The target was a thioesterase family protein from Geomonas sp.

Target sequence: LSVADMHNAGIIFPVVSIHINYRAPARLDDLLEVETTIVEVRNSAFVAGQRVIRKEDGKLLVEAKVTLACVGEGMKARRLPPELKDLLTSELPTTW

Starting antibody Fv, numbered sequentially along each chain: VH: EVQLQESGPSLVKPSQTLSLTCSVTGDPNTRKEWSWIRKFPGNKLEYMGYIDYNGDTDYHPSLKSRISITRDTSKNQYYLQLNSVTTEDTATYYCARTSGDYWGQGTSVTVSS VL: DIVLTQSPATLSVTPGDSVSLSCRASQSVYFPLHWYQQKSHESPRLLIKYASTLESGIPSRFSGSGSGTDFTLSINSVETEDFGMYFCQQLFDPPYTFGGGTKLEIK

Computed backbone of the complex, before any changes:
């Protein structure tokens, strides 16, 4: 199940909130890595955790929690499709 | 490989509670959503309900007053209880992953005095 | 509840014929519409998911089309192992209801 398939199903995933912490500045020419994990899965939404890490030394520069809602026609909340919900819950870590 | 197997009595008397177990093996991740479905004589399928990874349930409205789906995550087992059965509950009962890709073998249940 | 109406109830064909089975929803289900085959004494087998995506391991003679309210399962050149029951299921809005089925039988 792809993002394009979900759009064709009439569901989309708007970002409804972001909580972000800026831990340290990046420097010019730093090579950065963005790590994305699934932190929480709800009936009609999920939360992704994102971390921006400097590859050279592994320093955490930014961390965020992004909540995405599953919505359908008319921006009404919709239950996550079962196959997608199973994929998301399979990605949940034991710790964040 | 993921395998599902239903177990329970094949004969239940009217007014009693039907209790079935779904055992899931071969799935390395137990954070999945599981459903119960039944097939009546005459080849009609009825979706009964699901239980998700959080233990939250949703039931077909026609069964809501007498159905309960529960689980034991340590055993990777899922349970169906259907109270106050009648002969109209005679069916083959299946457990399945809600997304539809894995089904149990089915267990035949007859409700008769 | 979203009602799925399958037609015809029975379809009698000779192996080698190409056939189409219909599933019509009482309201739009967009494309989370799955098709299953069930042979005697077997469990349902997922053929098509999301109206048109062929499940892994399913022969390419099976295909699905449609969206919204009108869906079709097509079998190009029916083989003897294809006879049995065919069901549609919507996975758009709980309860995740099934259609009444189409029996595909040998003429």
């Amino acid at each position: 199940l792809s993002v394009a398939d979900m759009h064709n199903a009439g569901i989309i995933f708007p970002v409804v909130s972001i909580h972000i912490n800026y831990r340290a500045p990046a420097r010019l020419d730093d090579l950065l890595e963005v790590e994305t994990t699934i932190v929480e899965v709800r009936n009609s939404a999920f939360v992704a955790g994102q971390r921006v890490i400097r590859k050279e030394d592994g320093k955490l520069l930014v961390e965020a929690k992004v909540t995405l809602a599953c919505v359908g026609e008319g921006m009404k909340a919709r239950r996550l499709p079962p196959e997608l919900k199973d994929l998301l819950t399979s990605e949940l870590p034991t710790t964040w | 490989e993921v395998q599902l197997q239903e177990s329970g009595p094949s004969l239940v008397k009217p007014s009693q509670t039907l209790s079935l177990t779904c055992s899931v093996t071969g799935d390395p991740n137990t954070r999945k959503e599981w459903s119960w479905i039944r097939k009546f004589p005459g080849n009609k399928l009825e979706y009964m309900g699901y239980i998700d990874y959080n233990g939250d349930t949703d039931y077909h409205p026609s069964l809501k007053s007498r159905i309960s789906i529960t689980r034991d995550t340590s055993k990777n087992q899922y349970y169906l209880q259907l109270n106050s059965v009648t002969t109209e509950d005679t069916a083959t009962y299946y457990c399945a992953r809600t997304s539809g890709d894995y089904w149990g073998q089915g267990t035949s249940v007859t409700v008769s005095s | 509840d979203i009602v799925l109406t399958q037609s015809p109830a029975t379809l009698s064909v000779t192996p080698g014929d190409s056939v189409s089975l219909s599933c019509r929803a009482s309201q739009s289900v967009y494309f989370p519409l799955h098709w299953y085959q069930q042979k005697s004494h077997e469990s349902p087998r997922l053929l098509i998911k999301y109206a048109s995506t062929l499940e892994s391991g399913i022969p390419s003679r099976f295909s699905g089309s449609g969206s919204g309210t009108d869906f079709t399962l097509s079998i190009n050149s029916v083989e003897t192992e294809d006879f049995g029951m065919y069901f549609c299921q919507q996975l758009f809005d709980p309860p995740y209801t099934f259609g009444g089925g189409t029996k595909l039988e040998i003429k």

All structures and binding effects here came from modelling, and none has been tested by experiment.

The first round made the edit heavy-chain D52->K, at a CDR-H2 aspartate that formed a salt bridge with target K85. Predicted binding was reduced. The complex could no longer be modelled reliably, plausibly because the edit set a positive charge against a lysine.

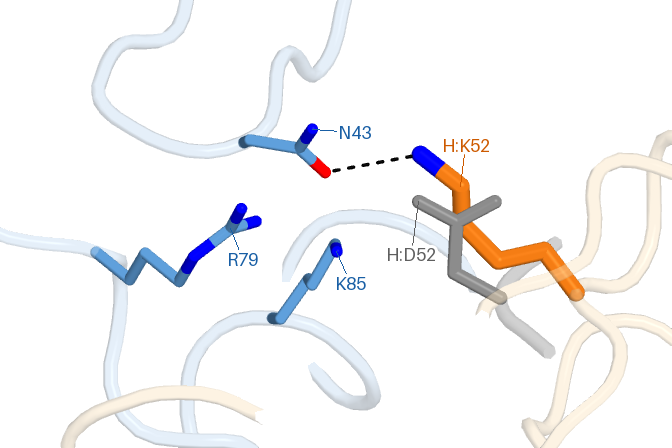
Heavy-chain D52->K, with the old side chain in gray, the new one in orange, and target N43, R79 and K85 in blue. These views use one predicted model apiece and draw its polar contacts as dashes; the text counts only contacts that most of the models share.

Round two paired heavy-chain N54->Q with light-chain Y50->D. The asparagine only grazed target V41, while the CDR-L2 tyrosine lay against target L1 and E83 and hydrogen-bonded to the latter. The modelled interface deteriorated, leaving the antibody's placement uncertain. An aspartate might have repelled E83, though the edits were not tested separately.

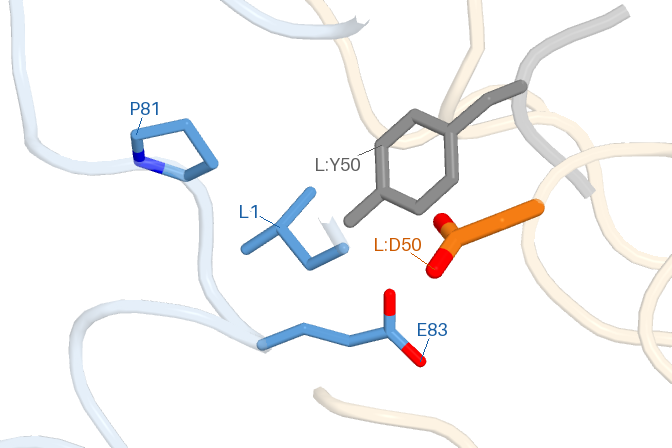
Light-chain Y50->D with target L1, P81 and E83.

In round three came heavy-chain K32->H, in CDR-H1, where the lysine rested against target D86. The result was a predicted loss. No dependable structure emerged, but a shorter, mostly neutral histidine may have suited that acidic neighbour less well.

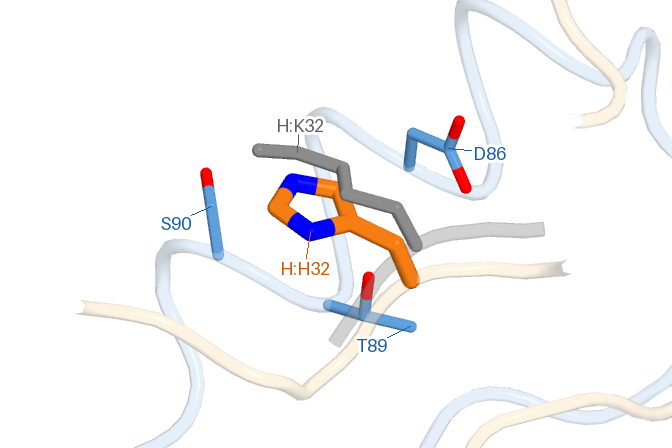
Heavy-chain K32->H with target D86, T89 and S90.

Round four combined heavy-chain Y50->Q and T98->F. The tyrosine leaned on target R79 and hydrogen-bonded to it, and the CDR-H3 threonine touched target P82. Together they were predicted to diminish binding. With the binding mode unresolved, either the loss of the tyrosine or crowding near P82 could have been responsible.

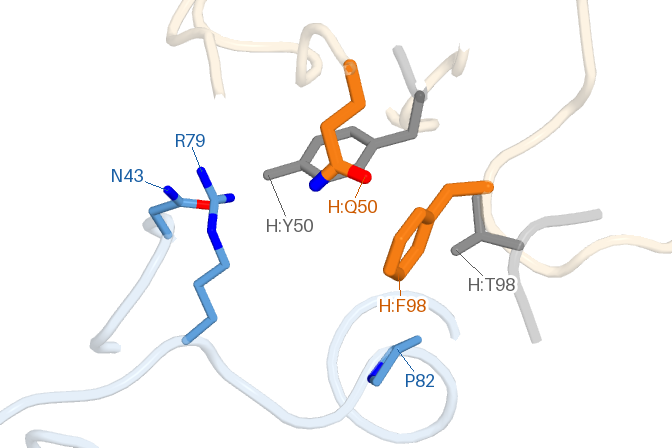
Heavy-chain Y50->Q and T98->F with target N43, R79 and P82.

Round five tried heavy-chain R31->Y. This CDR-H1 arginine contacted target T89 and L92, hydrogen-bonding to T89 through its own backbone and also to the backbone of L92. Predicted binding was reduced, and the model settled on no clear arrangement. A rigid ring probably followed this stretch of target less readily than a flexible, basic side chain.

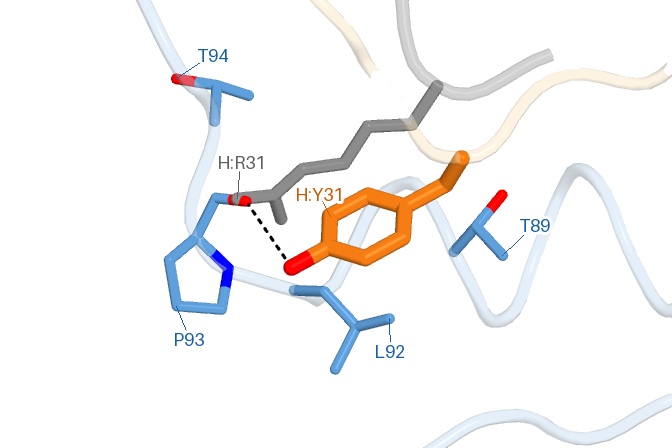
Heavy-chain R31->Y with target T89, L92, P93 and T94.

Round six brought heavy-chain D52->Y and light-chain Y50->I, replacing the salt-bridge partner of target K85 and the ring beside target L1 and E83. The modelled interface deteriorated. No trustworthy contacts could be read, so the missing charge and the missing ring both remained possible causes.

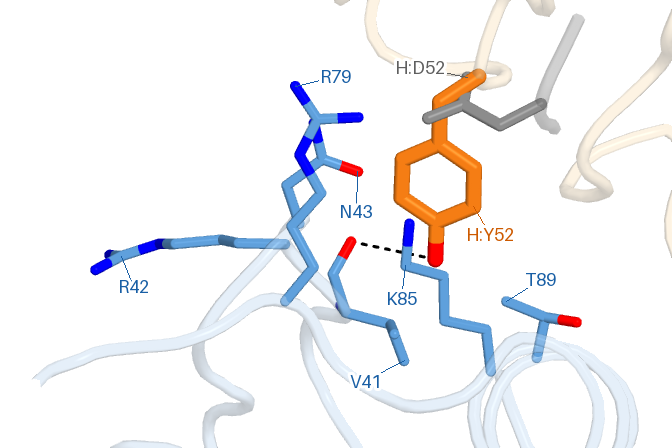
Heavy-chain D52->Y with nearby target residues, including N43, R79 and K85.

The edit in round seven was light-chain P32->D, at a CDR-L1 proline that just brushed target A9. It gave a large predicted gain and became the template. The aspartate formed a salt bridge with target R78, suggesting that a nearly idle position had found a complementary charge. The heavy chain adjusted too: R31 hydrogen-bonded to the backbone of target T94, and framework R71 and T73 met target W96, while E33 lost its salt bridge to target R79.

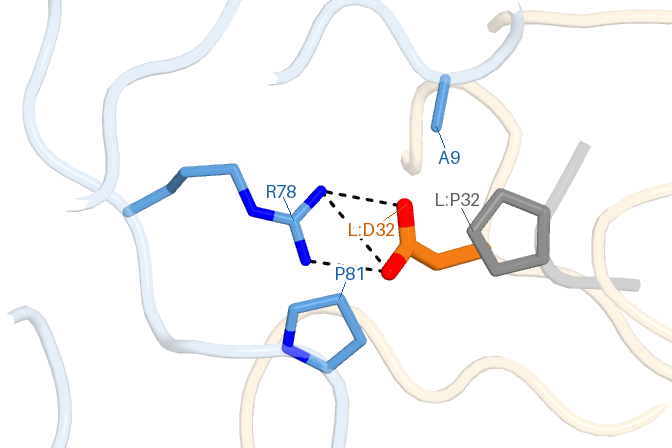
Light-chain P32->D with target A9, R78 and P81.

Round eight applied heavy-chain T30->L and Y50->W to that template, in which these residues hydrogen-bonded to target W96 and R79, respectively. Predicted binding was sharply reduced. The leucine found no lasting contact, the tryptophan lay against R79 without the hydrogen bond, and heavy-chain R71 left W96. Trading hydroxyl groups for greasy bulk was the likely cost, though neither edit was isolated.

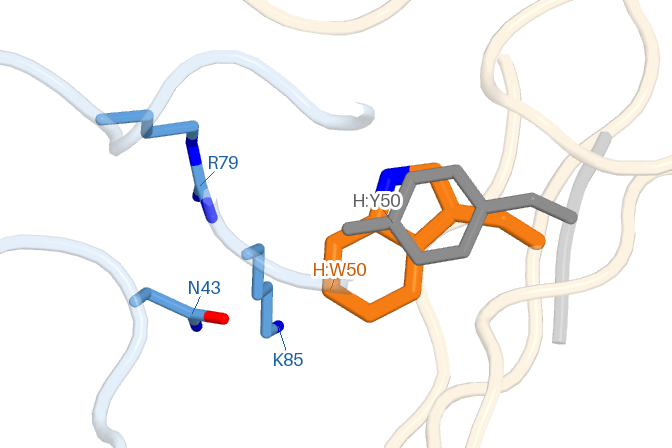
Heavy-chain Y50->W with target N43, R79 and K85.

Round nine tested heavy-chain T98->R, at the threonine touching target P82. A large predicted loss followed, with no credible docking. As with the earlier phenylalanine, the site may have lacked room, and target K85 nearby could have disfavored a positive charge.

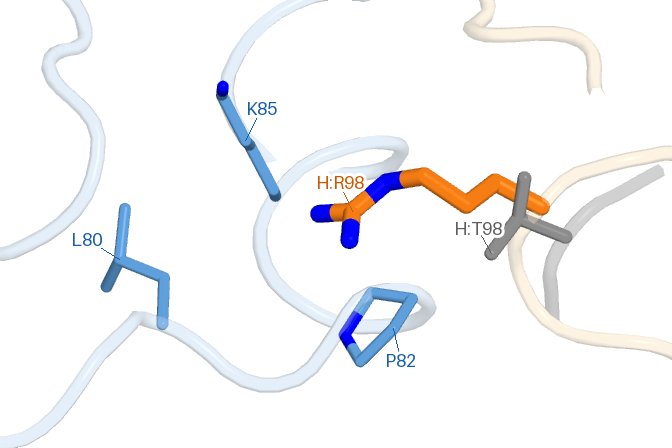
Heavy-chain T98->R with target L80, P82 and K85.

Round ten joined light-chain Y50->F and F92->Y. In the template, the tyrosine contacted target L1, P81 and E83, and the CDR-L3 phenylalanine lay against target R78. The modelled interface improved, and both edits entered the template. F50 kept L1 and P81, Y92 stayed on R78, and light-chain K49 gained packing against E83. Phenylalanine preserved a ring that aspartate and isoleucine had lacked, which may explain why it was tolerated, but the contacts did not clearly account for the gain.

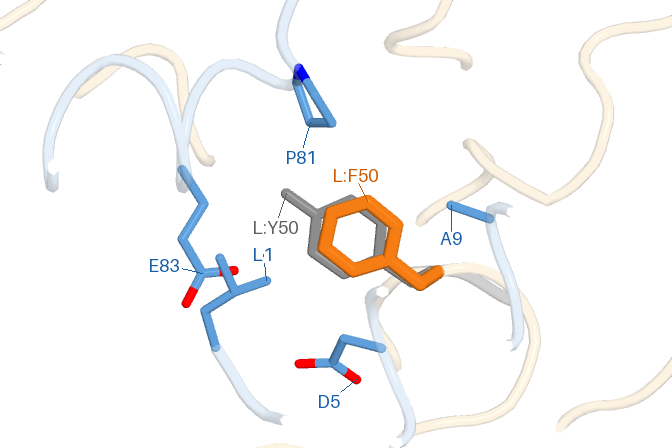
Light-chain Y50->F with nearby target residues, including L1, P81 and E83.

Round eleven made heavy-chain R31->K and light-chain Y30->E. The arginine hydrogen-bonded to target T89 and the backbone of L92 and P93, and rested on L92 and W96; the tyrosine touched target E73. The pair was predicted to boost binding and was carried forward. The lysine kept most of those contacts, exchanging the L92 hydrogen bond for one to the backbone of target T95. The glutamate formed a salt bridge with target R78 and hydrogen-bonded to the backbone of E73. These additions may have outweighed both its closeness to E73's negative charge and the loss of the bridge from heavy-chain D52 to target K85, although neither edit could be credited alone.

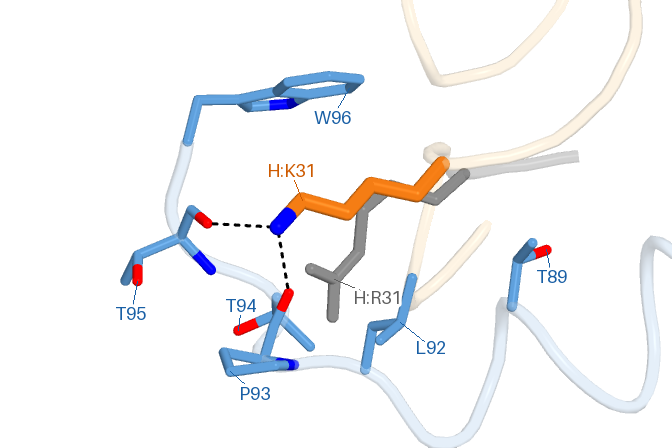
Heavy-chain R31->K with target T89, L92, P93, T94, T95 and W96.

Round twelve turned to the framework with light-chain K49->Y, at a lysine that lay against target E83 and formed a salt bridge with it. Predicted binding was reduced. The tyrosine contacted target L1 and hydrogen-bonded to its backbone, light-chain H34 picked up E83, and the heavy-chain D52 bridge returned. Apparently these did not make up for the lost charge pair.

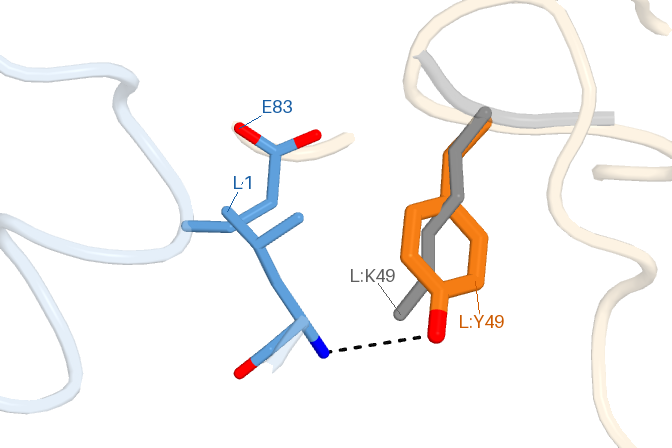
Light-chain K49->Y with target L1 and E83.

Round thirteen lengthened or branched small side chains with heavy-chain S99->T and light-chain D32->E. The serine touched target P82 and E83, and the aspartate paired with target R78. This produced a predicted loss. Yet the threonine added contact with target D86, and the glutamate kept the salt bridge while reaching target P81. The contacts did not explain the result, though the extra bulk may have strained the fit.

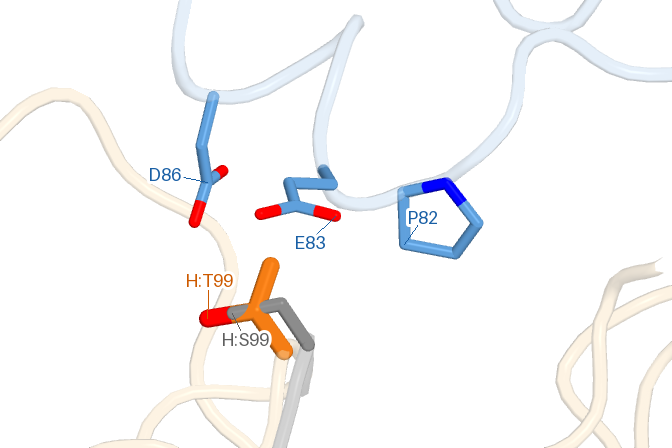
Heavy-chain S99->T with target P82, E83 and D86.

Round fourteen introduced heavy-chain E33->Y and light-chain D32->S, at acids that formed salt bridges with target K85 and R78, respectively. The modelled interface deteriorated markedly. Each new residue offered its partner a hydrogen bond instead, and heavy-chain N29 and K31 lost some of their hold on the target's tail. Neutral groups seemed poor substitutes for the charges, even with heavy-chain D52 bridging to K85 again.

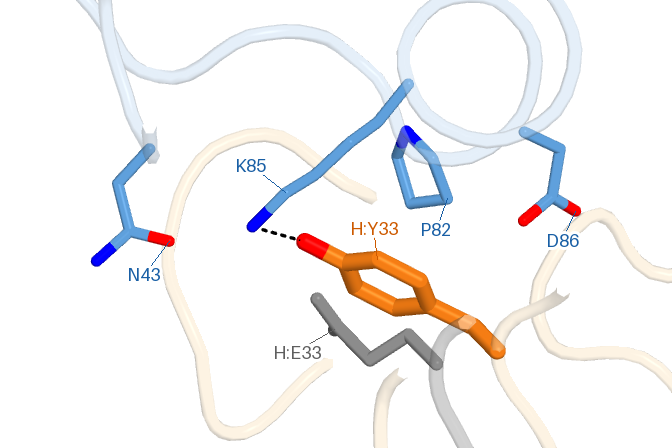
Heavy-chain E33->Y with target N43, P82, K85 and D86.

Round fifteen altered CDR-H3 with heavy-chain T98->P and S99->D. Both original residues touched target P82, and the serine also met target E83. The edits were predicted to diminish binding greatly, and no reliable complex was obtained. Proline may have distorted the short loop, or aspartate may have been repelled by target E83 and D86.

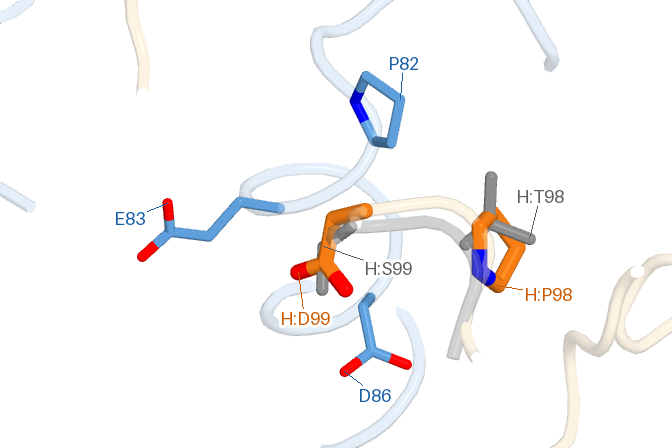
Heavy-chain T98->P and S99->D with target P82, E83 and D86.

The best design was the template from round eleven, carrying heavy-chain R31->K and light-chain Y30->E, P32->D, Y50->F and F92->Y. Its interface was modelled with confidence, and its predicted binding was greatly improved over the start.

Final sequence: VH: EVQLQESGPSLVKPSQTLSLTCSVTGDPNTKKEWSWIRKFPGNKLEYMGYIDYNGDTDYHPSLKSRISITRDTSKNQYYLQLNSVTTEDTATYYCARTSGDYWGQGTSVTVSS VL: DIVLTQSPATLSVTPGDSVSLSCRASQSVEFDLHWYQQKSHESPRLLIKFASTLESGIPSRFSGSGSGTDFTLSINSVETEDFGMYFCQQLYDPPYTFGGGTKLEIK

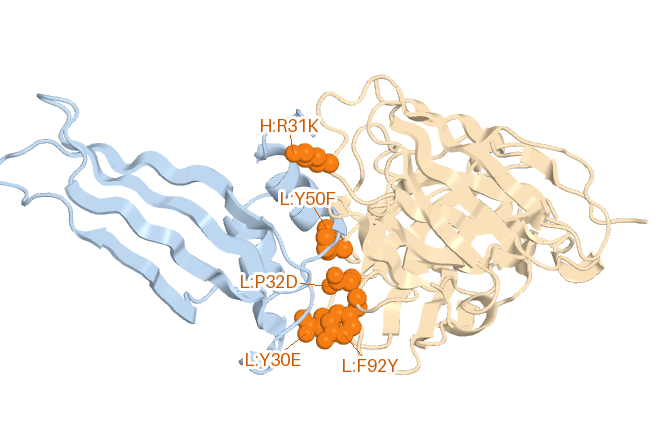
The whole final complex, with the target pale blue, the binder pale orange, and side chains that differ from the start as orange spheres.

Taken together, the predictions favored matching the target's exposed charges. The clearest case was target R78, served by an aspartate at light-chain 32, with a glutamate at light-chain 30 and an aromatic ring at light-chain 92 alongside. Target K85 was best met by keeping the acids at heavy-chain 33 and 52, target E83 by the lysine at light-chain 49, and target D86 by the lysine at heavy-chain 32.

Around those charges, the models favored a ring at light-chain 50 against target L1 and P81, a hydrogen-bonding tyrosine at heavy-chain 50 for target R79, and small, neutral residues at heavy-chain 98 and 99 over target P82. The target's tail, from T89 to W96, suited polar residues at heavy-chain 29 and 30 and a flexible, basic one at 31.

The predictions argued against bulk near target P82, a positive charge facing K85, and neutral replacements for the main salt bridges, with weaker evidence against acids beside E83. Added contacts alone did not ensure a predicted gain, and preferences drawn from paired edits remained the least certain.